Recognition of a four-helix bundle by a nanobody

A helical surface poses a particular chemical problem. Its backbone hydrogen bonds are largely satisfied within the helices, so a partner must work mainly with side chains and adjoining loops. The site considered here, on a four-helix bundle protein from a Saprospiraceae bacterium, mixed hydrocarbon groups with charges of both signs. A binder had to cover the former without stranding the latter away from water.

Target sequence: MTLESVNENPVLRHTFEFALLVDAYTAHLYELRRYDLARQLFRSGTSIGANVFEAQHPESRQDFVHKMKIAAKEAAETNFWLLICQHRPGYPPCDHLIAKLDEINRLLSAIISSSKKAKPD

Starting nanobody (VHH): QVQLVESGGGLVQAGDSLRLSCAASGRTSDIWLLGWFRQAPGKERERVASILPNGDYTDYADSVKGRFTISRDNAKRTLYLQMNTLKPEDTAVYYCAASDWSFKTYWGQGTQVTVSS

Predicted complex (target, then binder):
Amino acid sequence: MTLESVNENPVLRHTFEFALLVDAYTAHLYELRRYDLARQLFRSGTSIGANVFEAQHPESRQDFVHKMKIAAKEAAETNFWLLICQHRPGYPPCDHLIAKLDEINRLLSAIISSSKKAKPD
Amino acid sequence: QVQLVESGGGLVQAGDSLRLSCAASGRTSDIWLLGWFRQAPGKERERVASILPNGDYTDYADSVKGRFTISRDNAKRTLYLQMNTLKPEDTAVYYCAASDWSFKTYWGQGTQVTVSS
């Protein structure tokens, strides 16, 4: 896997970029001594991309779709943690993470939907 | 397995428009991602735009947003790139690409676009 190939594929690129944003944001949560929230957000937020990267080596079409669905579940959990951050006074701004996650959700939903609708040539 | 043939390139003036086409044939049912890439002399290949087969999602490089539009005709198995307001910096060989379930990417032979001042 090269950085160039990550940049060439939107699902790899967006989920990788999001993982980096989550890493930076959770470092700020550590500074606020919000260790449990930081750990949960880090795990779920970086798991989105991790599952997408794992999907590059699928055993079948069904396995590819399964991995994308796991990524979508992690995205839903991540959204929950970010809503907590958005609604707590004194937390660092996270609107940019929420916006990026919304794009990732649209992309994952479209991939999953398109894969169910695939038809013969 | 999947064959891609580009057409529509040429020499144009800055500010002109061009429409590139990519005809797909073969086992296209396994394709989940389609796109256009370009490579200028002496530079690395870069993405231009991507689209999912059902058209619900598109993605563009910042350098072409608002000027280029990717689209697909499902019935004809044809991918398009409408390029408006062309600049000399858009000069490159443009490649059609398709990725299957295993992330294997199929490439066309490319079509030259040259934009003069």

Residues are numbered sequentially along each chain, not by an antibody scheme. All structures and binding effects were computed, and none was measured. Each variant carried one or more swaps in the binder and was compared with the parent sequence, the best design up to that point.

1. For the W101->H variant, the predicted binding affinity improved. The tryptophan, in CDR3, had lain against R61 and F64 of the target. Histidine kept both contacts and also reached the target's S115, forming a hydrogen bond, while the binder's F103 picked up the target's V11. A single ring with a polar edge may have fitted this spot better than the bulky indole. The swap was carried forward.

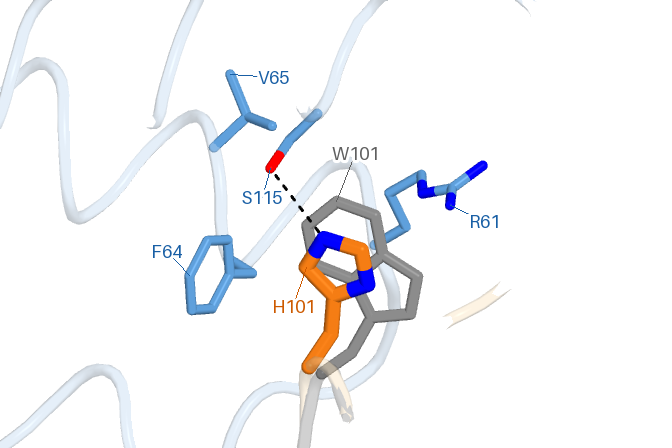
W101->H beside target residues R61, F64, V65 and S115, with the old side chain in gray, the new one in orange and the target's residues in blue. In every panel, a dashed line is a polar contact in that particular model; the text counts only contacts that most of the models share.

2. Carrying D59->E, the binder formed a predicted interaction that roughly matched that of the parent sequence. The CDR2 aspartate had made a salt bridge with the target's R13, while lying close to the like charge of the target's E103. Glutamate preserved both relationships and added packing and a hydrogen bond with the target's H14. These brought no clear benefit, which suggested that the charge counted for more than the length of the side chain. D59 was retained.

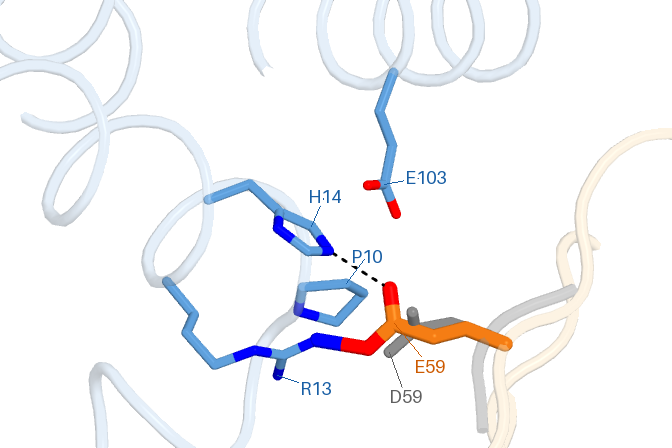
D59->E with target residues P10, R13, H14 and E103.

3. When D59->P was introduced into the parent sequence, modelled binding declined. Proline lost the salt bridge to the target's R13 and made no lasting contact in its place. Elsewhere, the binder's W32 and L33 let go of the target's N9, P10 and V11, while its L52, P53 and S99 found new partners. Removing the charge ended the repulsion from the target's E103, but that relief apparently did not repay the lost ion pair. The swap was dropped.

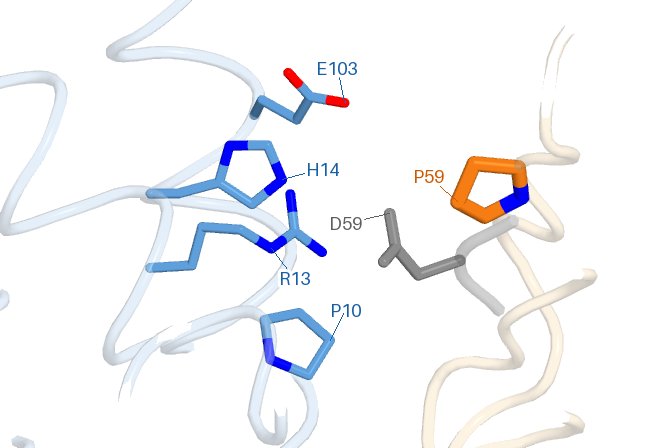
D59->P with target residues P10, R13, H14 and E103.

4. For the S50->G variant, the computed affinity held steady. This CDR2 serine had only grazed the target's P10, and glycine made no persistent contact, so little was given up. The surrounding contacts shifted just as they had with D59->P. Since that rearrangement carried no evident cost here, the earlier decline was more plausibly due to the change at position 59 itself. The parent sequence was unchanged.

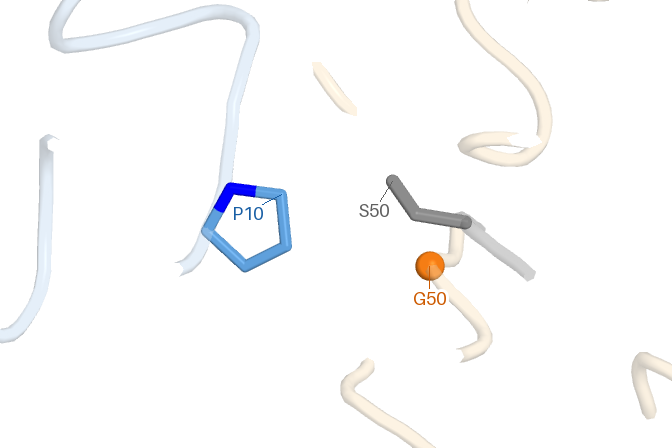
S50->G next to target residue P10.

5. Carrying W32->T + H101->Y + F103->E, the binder formed a predicted interaction far weaker than that of the parent sequence. W32, in CDR1, had covered the target's N9, V11, F64 and I111, whereas threonine held on to none of them. F103, in CDR3, had rested on the target's N9, V11, L12, A55, Q56 and F64, and glutamate kept only Q56. Tyrosine stayed against the target's R61 and F64 but lost S115. The blame could not be apportioned, although removing two aromatic groups from a largely apolar patch, and offering it a carboxylate instead, was a likely cause. None of the swaps was kept.

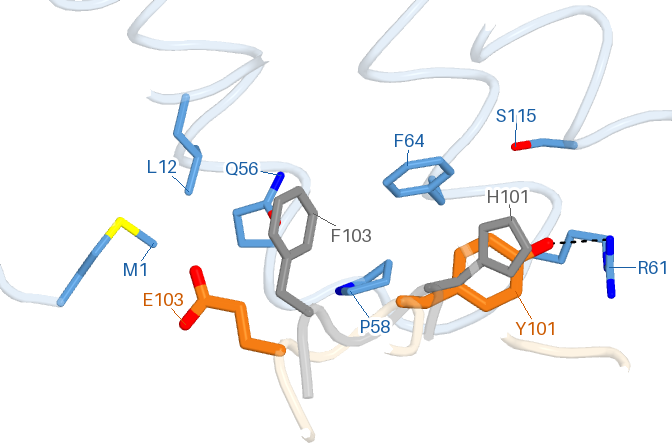
F103->E and H101->Y with target residues including L12, Q56, R61, F64 and S115.

6. When S29->D + S102->R + F103->W was introduced, predicted binding improved. In CDR1, position 29 went from glancing contacts to a backbone hydrogen bond with the target's R61. Arginine at 102, like the serine before it, only brushed the target's Q56 and P58. Tryptophan at 103 kept most of the phenylalanine's contacts, exchanged the target's V11 for P58, and formed a hydrogen bond to the backbone of the target's A55. An indole offers both a broad apolar face and an NH donor, which could explain the gain, but the swaps were not separated. All three entered the parent sequence.

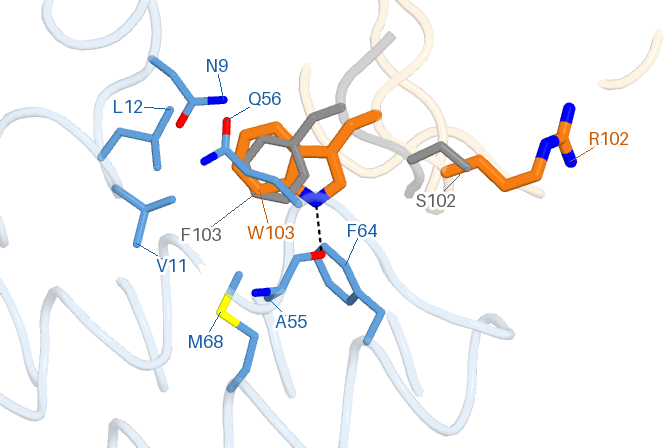
F103->W and S102->R with target residues including N9, V11, L12, A55, Q56 and F64.

7. For the D29->N + L52->Y + D59->G variant, the predicted affinity fell sharply. No reliable bound arrangement emerged, so there were no new contacts to inspect. In the parent, D29 had a backbone hydrogen bond with the target's R61, L52 of CDR2 lay on the target's A110 and I111, and D59 paired with the target's R13. Loss of the salt bridge and crowding by the larger tyrosine were both possible causes, and this variant could not distinguish them. It was discarded.

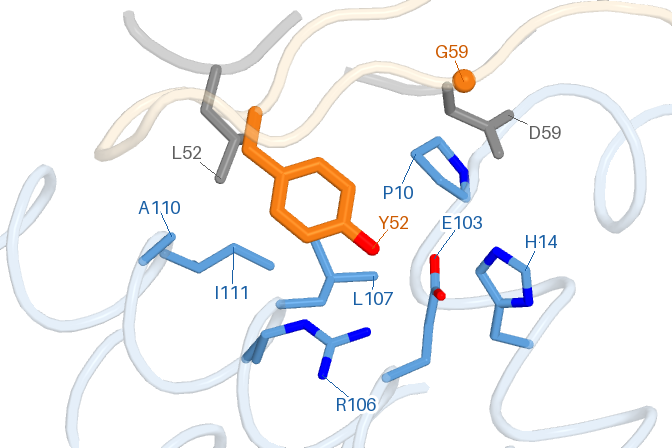
L52->Y and D59->G, laid onto the earlier design's pose, with target residues including P10, H14, E103, L107, A110 and I111.

8. Carrying D59->S alone, the binder was predicted to interact far more weakly than the parent sequence, and again could not be placed on the target with confidence. The aspartate had touched the target's P10 as well as pairing with R13. Serine is small and polar, but its neutral hydroxyl cannot form an ion pair. The result suggested that polarity alone was insufficient opposite this arginine, and D59 stayed.

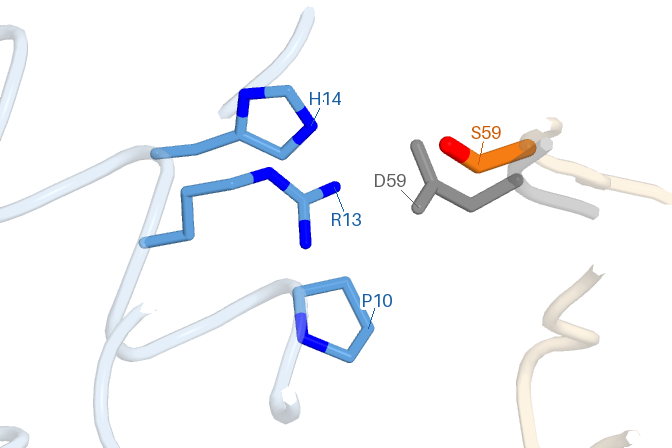
D59->S, laid onto the earlier design's pose, with target residues P10, R13 and H14.

9. When D56->E was introduced, computed binding was essentially unchanged. The aspartate sat in CDR2 at the rim of the interface, skimming the target's A110. The longer glutamate also skimmed the target's S113, but neither acid found a charged partner. Both probably remained mostly in water, where an extra methylene group matters little. The swap was not adopted.

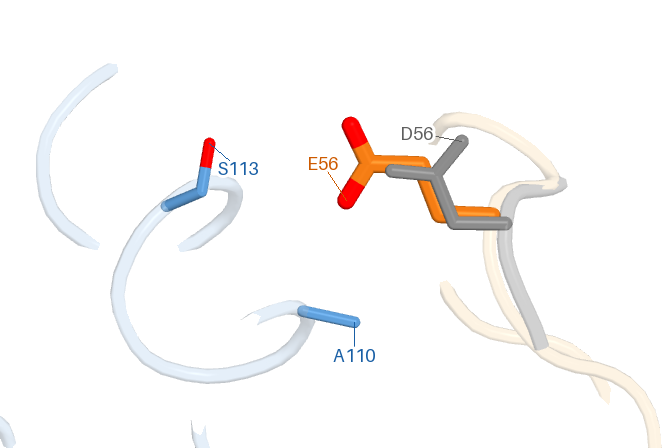
D56->E near target residues A110 and S113.

10. For the L52->A variant, the predicted binding affinity rose. Leucine had rested on the target's A110 and I111, whereas alanine made only slight contact with L107 and A110. The binder's neighbouring P53 took over A110 and I111, and its L34 met the target's N9. Against this, the binder's W32 and L33 lost the target's V11 and P10, and its framework R45 lost a salt bridge to the target's E8. The smaller side chain may have let CDR2 settle more comfortably against the helix, though the contacts alone did not explain the net gain. A52 joined the parent sequence.

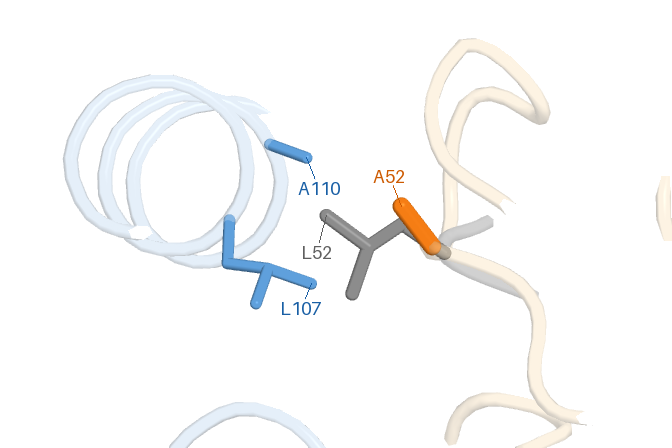
L52->A with target residues L107 and A110, the old binder laid onto the new pose.

11. Carrying I31->V + H101->W + W103->F, the binder formed a weaker modelled interaction than the parent sequence. Neither residue at position 31, in CDR1, engaged the target consistently. Tryptophan at 101 gained the target's P58 and S60 but gave up S115. W103, whose hydrogen bond now went to the backbone of the target's V52, became a phenylalanine that kept nearly all the packing but could not donate that bond. The decline agreed with the earlier preference for histidine over tryptophan at 101, although either CDR3 swap could have contributed. The variant was set aside.

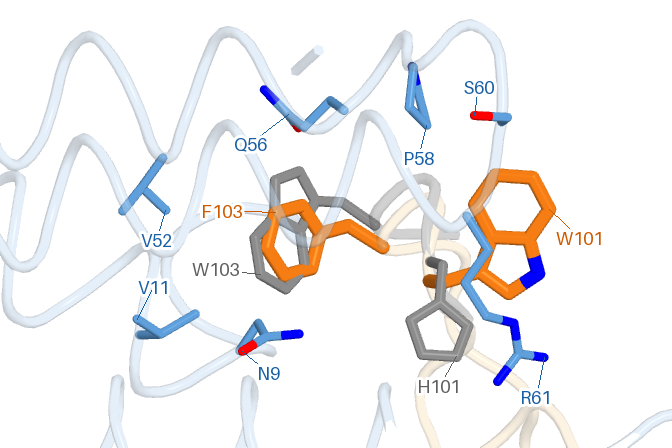
W103->F and H101->W with target residues including V11, V52, Q56, P58, S60 and R61.

12. When R102->K was introduced, predicted binding held steady. In this parent, the CDR3 arginine lay on the target's P58 and formed a hydrogen bond to its backbone. Lysine kept the packing and the positive charge but not the bond. A hydrogen bond at an exposed edge competes with water, which may be why its loss went unnoticed. R102 remained.

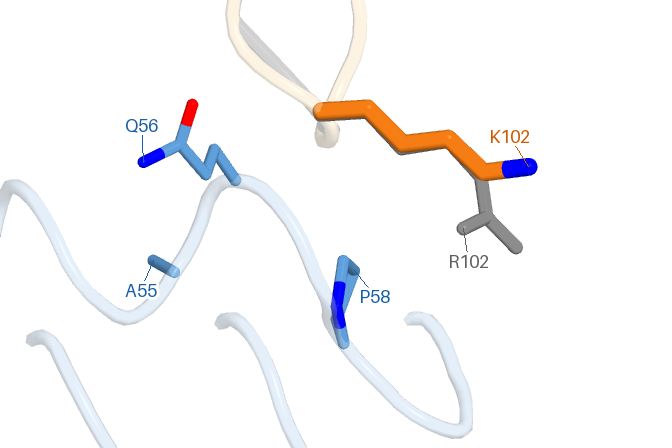
R102->K with target residues A55, Q56 and P58.

13. For the D29->Q variant, the computed affinity stayed about level. The aspartate had a backbone hydrogen bond with the target's R61 but also lay near the like-charged D121 at the target's C terminus. Glutamine had neither interaction and only brushed the target's R61, A118 and K119. The lost bond and the relieved repulsion may have cancelled, or both may have been minor. D29 was kept.

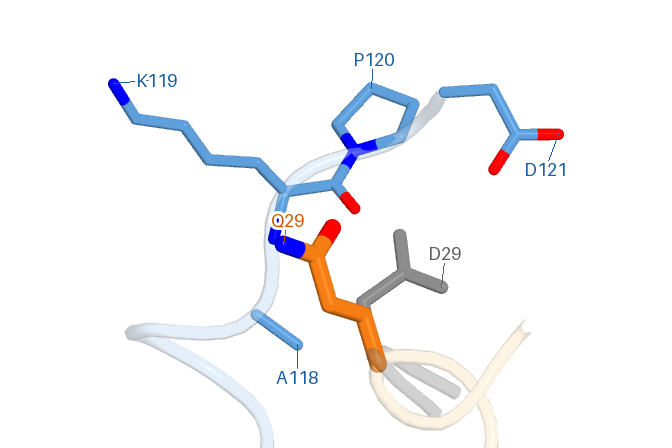
D29->Q with target residues A118, K119, P120 and D121.

14. Carrying W103->I, the binder formed a predicted interaction weaker than that of the parent sequence. The indole had spanned the target's M1, N9, V11, L12, V52, A55, Q56, F64 and M68. Isoleucine reached only N9, L12, Q56 and F64, and the hydrogen bond to the V52 backbone disappeared. Hydrophobicity alone therefore seemed insufficient, and the pocket appeared to reward a large, flat ring that could fill it. W103 stayed in place.

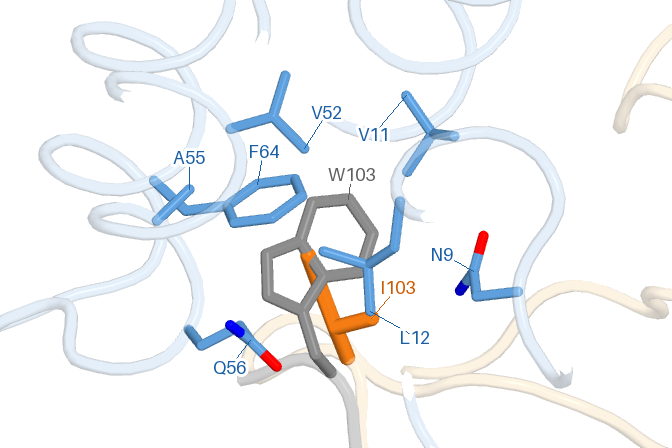
W103->I with target residues N9, V11, L12, V52, A55, Q56 and F64.

15. When D59->G was introduced on its own, modelled binding declined steeply and no dependable pose was found. In this parent, the aspartate made both the salt bridge to the target's R13 and a hydrogen bond to its H14, and glycine had no side chain to offer either. This swap might thus have sufficed for the large drop in variant 7, leaving the effect of tyrosine at 52 unresolved. The aspartate was retained.

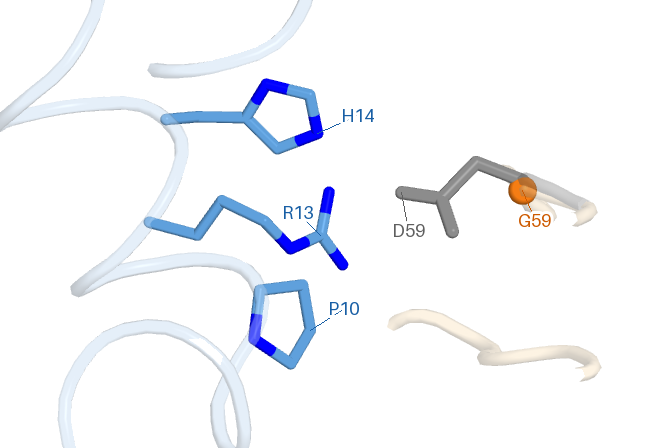
D59->G, laid onto the earlier design's pose, with target residues P10, R13 and H14.

16. For the H101->Y variant, the predicted affinity was about the same. Tyrosine lay against the target's R61, F64 and S115, as histidine had, but made no hydrogen bond to S115. The binder's W103 additionally touched the target's I111. The hydrogen bond thus appeared dispensable, and histidine's advantage over tryptophan may have owed more to size and shape. The result also pointed to the other two swaps as the likelier cause of the decline in variant 5. H101 was kept.

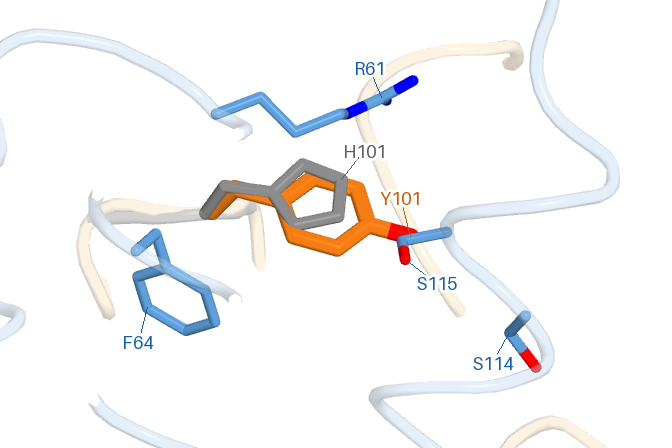
H101->Y with target residues R61, F64, S114 and S115.

17. Carrying L34->E, the binder formed a far weaker predicted interaction than the parent sequence, with no trustworthy pose. The CDR1 leucine had rested against the target's N9. Glutamate would have put a negative charge in a probably sheltered position, not far from the target's E8. Desolvation, repulsion or disturbance of the nanobody's own packing could each have been responsible, and without a pose the cause remained open. The swap was rejected.

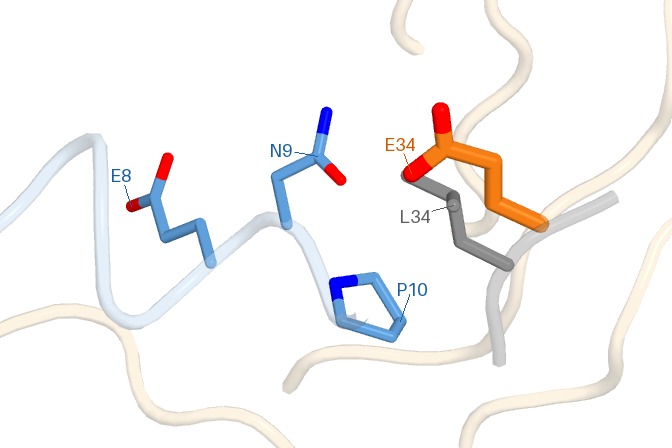
L34->E with target residues E8, N9 and P10.

The best design overall was variant 10, which differed from the start by S29->D + L52->A + W101->H + S102->R + F103->W. It was predicted to bind far better than the starting nanobody, and its interface was modelled with confidence.

Final sequence: QVQLVESGGGLVQAGDSLRLSCAASGRTDDIWLLGWFRQAPGKERERVASIAPNGDYTDYADSVKGRFTISRDNAKRTLYLQMNTLKPEDTAVYYCAASDHRWKTYWGQGTQVTVSS

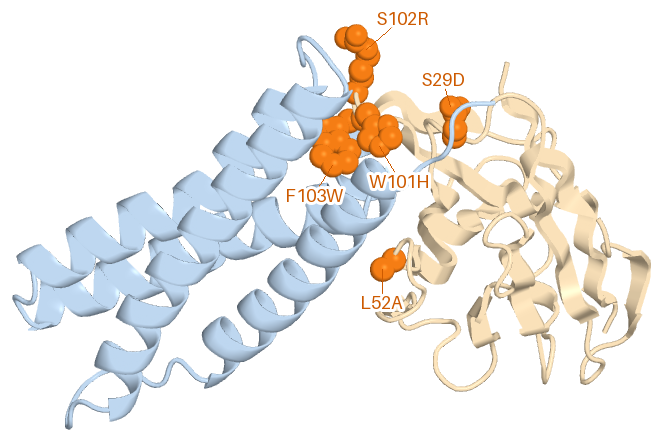
The whole final complex, with the target in pale blue, the binder in pale orange and the side chains that differ from the start as orange spheres.

For this target, the predictions favored an acidic anchor combined with aromatic cover of the apolar surface. Binder position 59 called for a carboxylate facing the target's R13 and H14: aspartate or glutamate served, whereas proline, serine and glycine did not. Position 103 favored a large aromatic side chain in the pocket around the target's L12, V52, A55 and F64, with tryptophan preferred to isoleucine. W32 covered the target's F64 and I111 alongside it, although its contribution was never tested alone.

At binder position 101, the predictions favored a single ring, histidine or tyrosine, against the target's R61, F64 and S115. At 52 they preferred alanine to leucine, with P53 lying on the target's A110 and I111. Positions 29, 50, 56 and 102 tolerated the single swaps tried. The changes to avoid were neutralizing position 59, placing an acid at 34, and stripping the aromatic groups from the apolar patch.